# Fitting a nanobody to a DUF1579 protein

How does a binder hold a surface where greasy and charged side chains lie close together? Covering the first kind releases water, while burying the second without a partner is costly. The DUF1579 domain-containing protein from Portibacter poses this problem to a nanobody. All structures and binding changes here come from a computational model, and none is measured.

Target: MACGEKTTEAETPKKTTNQGTELSELDWMLGKWKREDTGELALWSKKENSYFGGMKVTLNNKEQAVIQGVLALEGRKDGIFFSTKEKGQRNANRVEYKMSNTNFDAPKFTNPNQSYPKHISYMKIGNDKIKVEETGVGGKGTSYYFVREI

Starting nanobody: QVQLQESGGGLVQAGGSLRLSCAASERTFRRYNMGWFRQAPGREREFLAQIERSKGITYYAESVKDRTTISRDNAKNTVYLEMNNLNADDTGIYFCAAGSGEFAVEEEDFSYWGQGTQVTVSS

Modelled complex:
């Protein structure tokens, strides 16, 4: 079947262009993170200066890692974008959020077409802890913490 | 440069098991995360499993986690995929792939690919 608006080739690693915004101010997000309340892992790796790739992972009863979703941070000419996709979904099902503020220690990503979450914030508490806030209409939402794993 | 060669494909009965091997030509094989993908007719290629280069941690797609095992033998420069309880939906071309990043999940994270081996599941 046909892919969505973007070809599958658009997801493959690309050489860096002058049009991409560098993500160096978000380097603190790189690495392995464990969500305190659920144990879910989030892994972030720099693929290019303007592209971080990530994944959400849960551990099963045999401590095998099971991939739940794919994450990305992408610096584009018109801004920085955060996206999520459930593992196994086509790229047309990827949900994108645009960075809507200028604080690189607490970037906020917004998708006005989503009801929940509409906003996702990653707040740097320090080098080893992140607070995530997910909010929707009326500012209602949840928060949780990631702690850096070795 | 790494060259990858899959083997072990062919015709398998539904309910049976599959064991694929992927031999690498490179002595520094242990420097690569190794993964398995498959492509059913008319569908996009999908990730099945990955084994990390460093600690050998294995990662699996949710859809196959309960019946799939990836393993590697660095002394033989070989990665394996074992899958049980096969059904017709498992028919497709299975690809071995290698990448050098911290982890590799999507196709663009893998720089080297085998030619693929056909697996056909019969009733």
């Amino acid at each position: 079947m046909a892919c969505g608006e973007k070809t599958t080739e658009a997801e493959t690693p690309k050489k860096t262009t002058n049009q991409g915004t560098e993500l160096s101010e978000l380097d603190w997000m790189l690495g392995k993170w464990k969500r305190e309340d659920t144990g879910e892992l989030a892994l972030w790796s720099k693929k290019e200066n303007s592209y971080f790739g990530g994944m959400k992972v849960t551990l099963n009863n045999k401590e095998q890692a099971v991939i739940q979703g794919v994450l990305a941070l992408e610096g584009r000419k018109d801004g920085i974008f955060f996206s999520t996709k459930e593992k196994g979904q086509r790229n047309a099902n990827r949900v994108e959020y645009k960075m809507s503020n200028t604080n690189f220690d607490a970037p906020k990503f917004t998708n006005p077409n989503q009801s929940y979450p509409k906003h996702i914030s990653y707040m740097k508490i320090g080098n080893d802890k992140i607070k995530v806030e997910e909010t929707g209409v009326g500012g209602k939402g949840t928060s949780y913490y990631f702690v850096r794993e070795i | 440069q790494v060259q990858l060669q899959e083997s072990g494909g062919g015709l398998v009965q539904a309910g049976g098991s599959l064991r694929l091997s992927c031999a690498a030509s490179e002595r520094t094989f242990r420097r690569y995360n190794m993964g398995w993908f498959r492509q059913a007719p008319g569908r996009e290629r999908e990730f099945l499993a990955q084994i990390e280069r460093s600690k050998g941690i294995t990662y699996y797609a949710e859809s196959v986690k309960d019946r799939t095992t990836i393993s590697r033998d660095n002394a033989k420069n070989t990665v394996y995929l074992e899958m049980n309880n096969l059904n017709a939906d498992d028919t497709g071309i299975y690809f071995c792939a290698a990448g050098s990043g911290e982890f590799a999940v999507e196709e663009e994270d893998f720089s080297y690919w085998g030619q693929g081996t056909q697996v056909t599941v019969s009733s």

Numbering runs sequentially along each chain, without an antibody scheme. Mutations are always in the binder, and each mutant is compared with the parent, the best design so far.

## Mutant 1

Does F103Y+E106D+D109E, in CDR3, bring stronger predicted binding than the parent's?

Result: No, it roughly matches the parent, which stays.

Binder Tyr103 keeps target Leu43, Ser45 and Met55 and adds Trp44, but loses Gly53, Gly54 and the backbone hydrogen bond to Lys47. The shorter Asp106 keeps its salt bridge to target Lys85 but loses Arg94 and Val70. The longer Glu109 gains a bridge to target Lys47. Gains and losses may cancel.

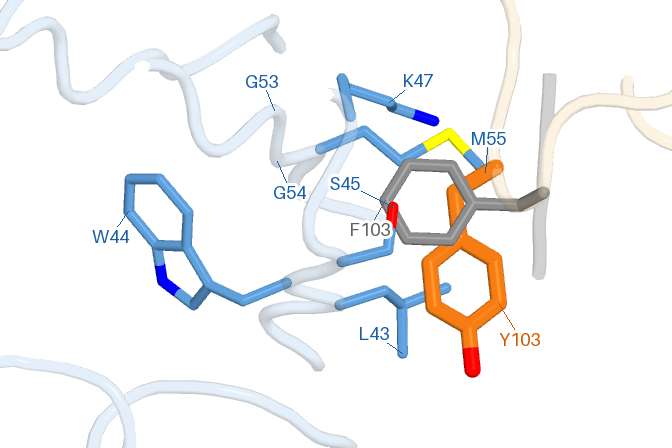
F103Y near target Leu43, Trp44 and Met55, with the old side chain gray, the new one orange and target residues blue. These views use one predicted model apiece and draw its polar contacts as dashes; the text follows the consensus of the predictions, so the two can differ.

## Mutant 2

What is the predicted verdict on F103L+V105L+D109G, also in CDR3?

Result: Strongly detrimental.

The model cannot place this mutant reliably. It removes the ring lying on target Leu43 and Met55, enlarges the valine against Met55 and Ile67, and deletes an acid near Lys47. Any of these could be responsible.

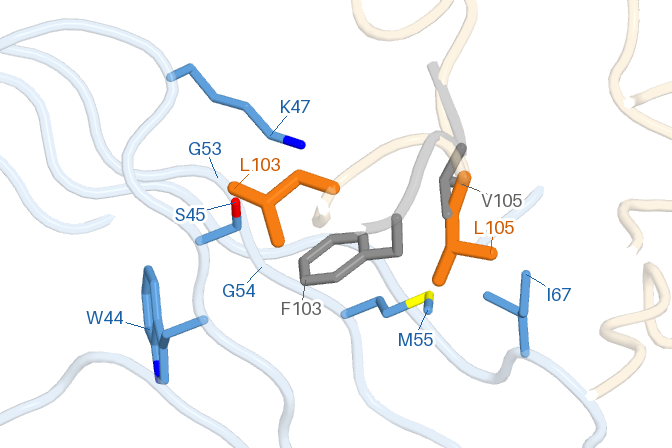
F103L and V105L overlaid on the parent's pose, near target Ser45, Met55 and Ile67.

## Mutant 3

Is R53W+K55G+E108S predicted to make a weaker binder?

Result: Yes, far weaker.

No dependable pose emerges. In the parent, CDR2 residues Arg53 and Lys55 make no lasting target contact, and Glu108 in CDR3 rests against target Thr12. These sparse contacts do not explain the loss.

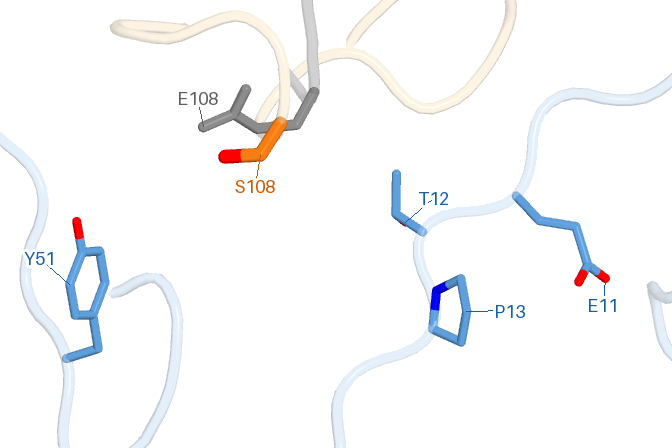
E108S near target Glu11, Thr12, Pro13 and Tyr51.

## Mutant 4

Does N33A+I57L+A104P, spanning all three CDRs, weaken or strengthen the modelled grip?

Result: It strengthens it, and this mutant becomes the parent.

Binder Ala33, like the asparagine before it, has no stable target contact. Leu57 now grazes target Leu59 and Glu63, and Pro104 grazes target Lys47 and Met55. The pose shifts: binder Glu52 pairs with target Lys32, and binder Val105 trades target Ile67 for Gly54 and Val70. Proline may stiffen CDR3 helpfully, but no single mutation can take the credit.

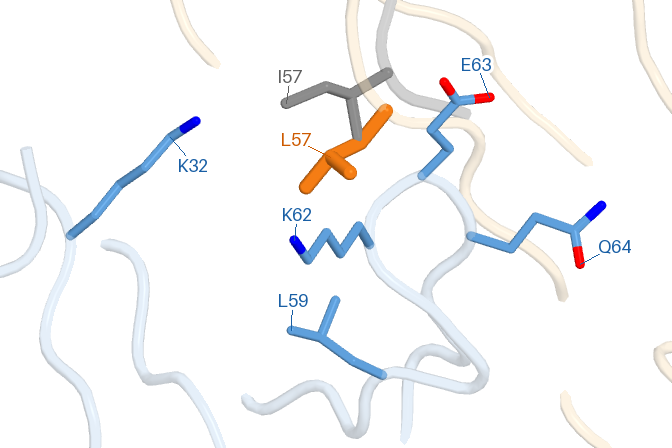
I57L near target Leu59, Glu63 and Gln64.

## Mutant 5

True or false: E106R, in CDR3, is expected to outperform the parent.

Result: False, it underperforms.

The parent's Glu106 lies against target Val70 and forms salt bridges with Lys85, Lys87 and Arg94. Arginine gives these up and rests on target Tyr51 instead. The positive cluster probably repels it.

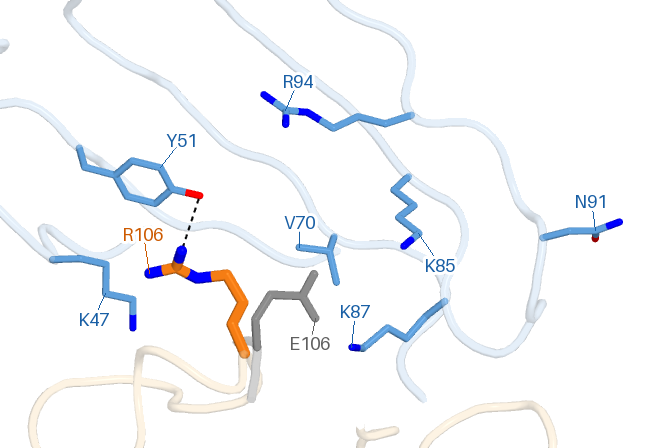
E106R near target Tyr51, Lys85, Lys87 and Arg94.

## Mutant 6

Would E106W disrupt predicted binding?

Result: Yes, binding is weakened.

Tryptophan hydrogen-bonds to target Tyr51 and covers Val70, Leu71, Ala72, Lys85 and Arg94, but cannot form the glutamate's salt bridges. Binder Asp109 also loses its bridge to target Lys47. With both neutral and positive replacements faring worse, negative charge seems to matter more here than contact area.

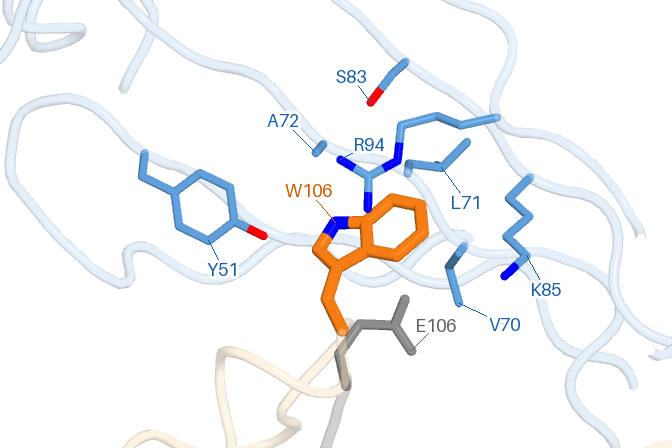
E106W near target Tyr51, Val70, Lys85 and Arg94.

## Mutant 7

Does V105W, in CDR3, bring stronger predicted binding?

Result: No, binding weakens greatly.

Binder Val105 fits against target Gly54, Met55 and Val70, and its backbone hydrogen-bonds to Lys87. Tryptophan keeps only Met55 and Val70, while binder Tyr59 loses target Val57 and Ile67. The large ring probably wedges the surfaces apart.

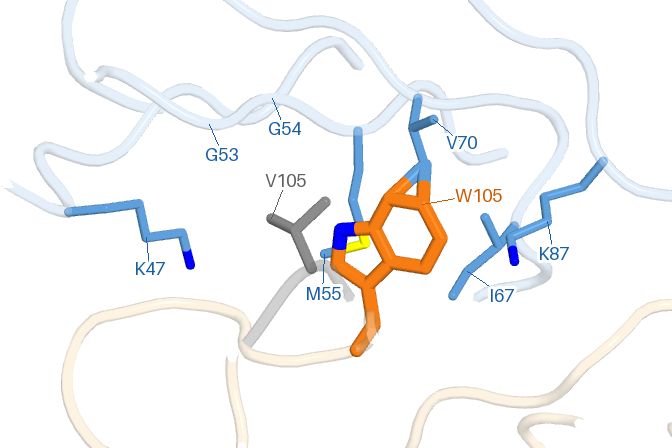
V105W near target Gly54, Met55, Val70 and Lys87.

## Mutant 8

What is the predicted verdict on Y59N, in CDR2?

Result: Severely detrimental.

Binder Tyr59 spans a hydrophobic patch of target Leu43, Met55, Val57, Ala65 and Ile67. With asparagine, the model finds no convincing complex. A short, polar side chain presumably cannot cover this patch.

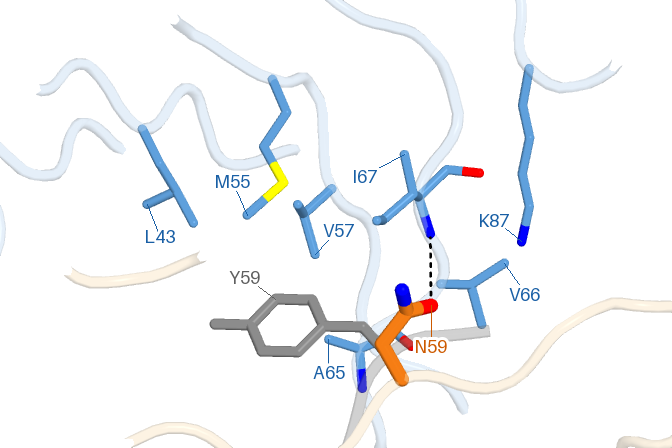
Y59N near target Leu43, Met55, Val57 and Ile67.

## Mutant 9

Is D109A, in CDR3, expected to make a weaker binder?

Result: Yes, much weaker.

Binder Asp109 forms a salt bridge with target Lys47, whereas alanine keeps no lasting contact. Binder Val105 also loses target Gly54 and its hydrogen bond to Lys87, suggesting that the acid helps hold the loop in place.

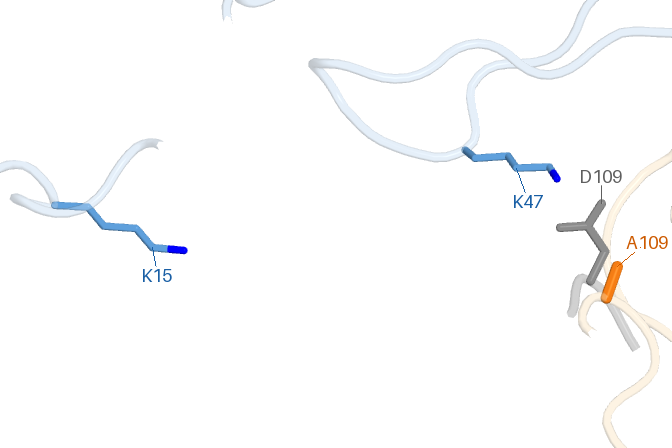
D109A near target Lys15 and Lys47.

## Mutant 10

Does F103W, in CDR3, weaken or strengthen the modelled grip?

Result: It strengthens it, and Trp103 is carried forward.

Tryptophan retains target Lys32, Leu43, Trp44 and the backbone hydrogen bond to Lys47, exchanging Ser45 for Gly31 and Met55. The broader ring probably covers this surface better, enough to outweigh the lost bridge between binder Glu52 and target Lys32.

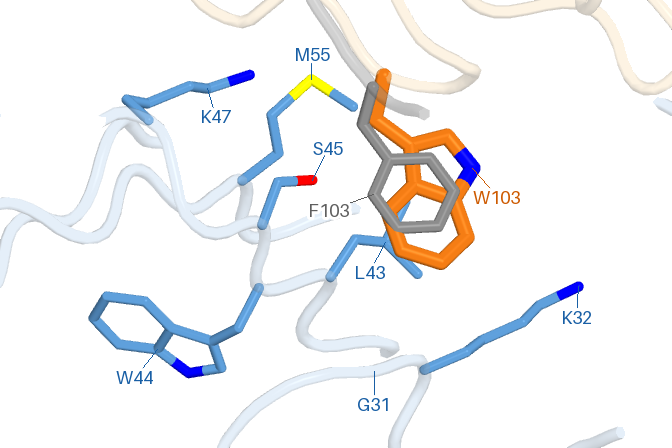
F103W near target Gly31, Lys32, Leu43, Trp44 and Met55.

## Mutant 11

True or false: L57E+Y59A+V105A, in CDR2 and CDR3, is expected to outperform the parent.

Result: False, it falls far behind.

No credible pose is found. The alanines trim side chains that cover target Met55 and its neighbours, and Glu57 puts an acid where leucine touched target Glu63 and Gln64. Losing the tyrosine might suffice, as Y59N suggests, but the effects cannot be separated.

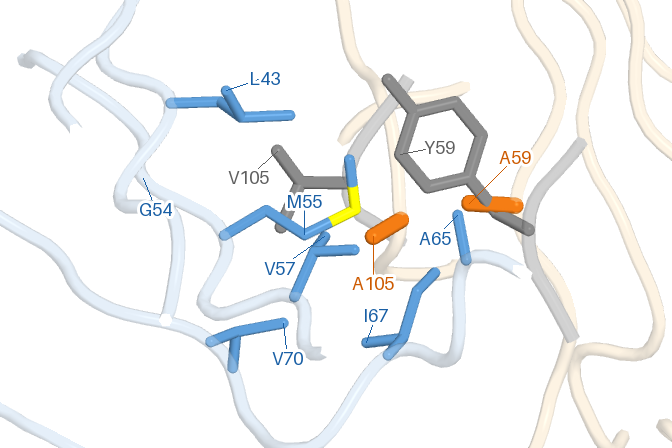
V105A and Y59A near target Met55, Val57, Ile67 and Val70.

## Mutant 12

Would E102D, in CDR3, disrupt predicted binding?

Result: No, binding looks undisturbed, and the parent stays.

Neither acid makes a persistent target contact in this pose, so shortening the side chain probably costs little.

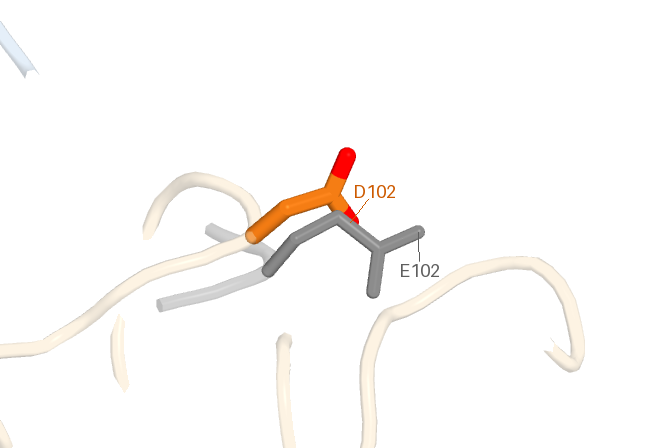
E102D, with no target residue close enough to be drawn.

## Mutant 13

Does L57F, in CDR2, bring stronger predicted binding?

Result: Yes, and this mutant becomes the parent.

Leucine rests on target Glu63 and Gln64, while phenylalanine only brushes Lys32. Binder Thr58 loses its hydrogen bonds to target Glu63 and Ala65, but new ones link binder Lys55 to the backbone of target Ile150, and binder Lys65 to target Gln64. The benefit may come from this rearrangement, since the ring itself touches so little.

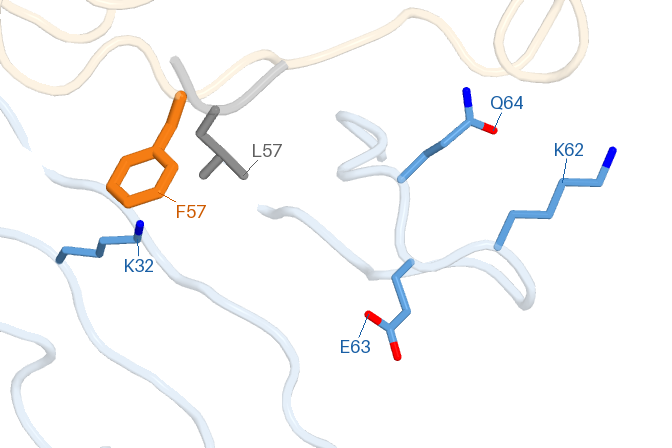
L57F near target Lys32, Glu63 and Gln64.

## Mutant 14

What is the predicted verdict on P104I, in CDR3?

Result: Highly detrimental.

Proline only grazes target Lys47 and Met55, and isoleucine grazes Met55 alone. The neighbours suffer, however: binder Trp103 loses target Trp44 and its hydrogen bond to Lys47, and binder Glu106 leaves target Val70. Binder Glu52 regains target Lys32, to little avail. Proline probably shapes the loop in a way that bulkier isoleucine cannot.

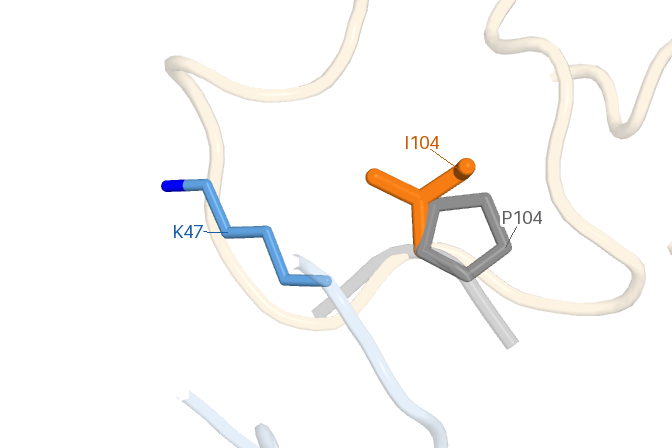
P104I near target Lys47.

## Mutant 15

Is T58I, in CDR2, predicted to make a weaker binder?

Result: Yes, considerably weaker.

Both side chains merely skim target Ala65. Binder Phe57 gains target Ala65 and binder Tyr59 gains Met55, but the hydrogen bond from binder Lys55 to target Ile150 and the bridge from binder Glu106 to target Lys87 disappear. The local contacts leave so large an effect unexplained.

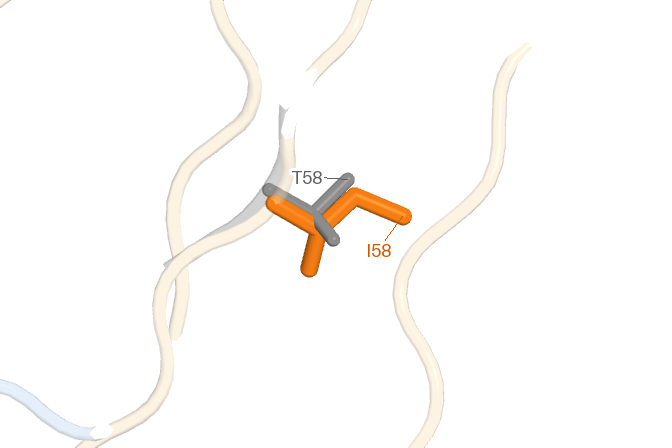
T58I, with no target residue close enough to be drawn.

## What this target wants

The best design is mutant 13, which carries N33A+I57F+F103W+A104P. It is predicted to bind far better than the starting nanobody, with a confidently modelled interface.

Final nanobody: QVQLQESGGGLVQAGGSLRLSCAASERTFRRYAMGWFRQAPGREREFLAQIERSKGFTYYAESVKDRTTISRDNAKNTVYLEMNNLNADDTGIYFCAAGSGEWPVEEEDFSYWGQGTQVTVSS

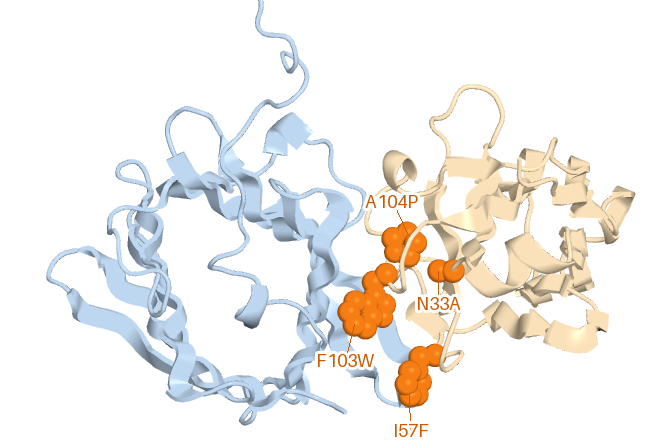
The final complex, with the target pale blue, the binder pale orange and side chains that differ from the start as orange spheres.

The predictions favor aromatic cover for the target's hydrophobic strands: binder Tyr59 over target Leu43, Val57 and Ile67, and binder Trp103 over target Leu43, Trp44 and Met55. Binder position 105 suits a compact valine against target Gly54, Met55 and Val70. Around this core they favor acids, with binder Glu106 facing target Lys85 and Lys87, and binder Asp109 beside target Lys47.

Binder Pro104, Phe57 and Thr58 are favored despite little direct contact, perhaps because they position their neighbours. The framework contributes through contacts these mutants leave untested, including binder Glu44 pairing with target Arg90 and the backbone of binder Tyr60 bonding to target Ala65 and Ile67.

In the binder, the predictions argue against losing the ring at 59, removing the negative charge at 106 or 109, placing tryptophan at 105, and putting isoleucine at 58 or 104.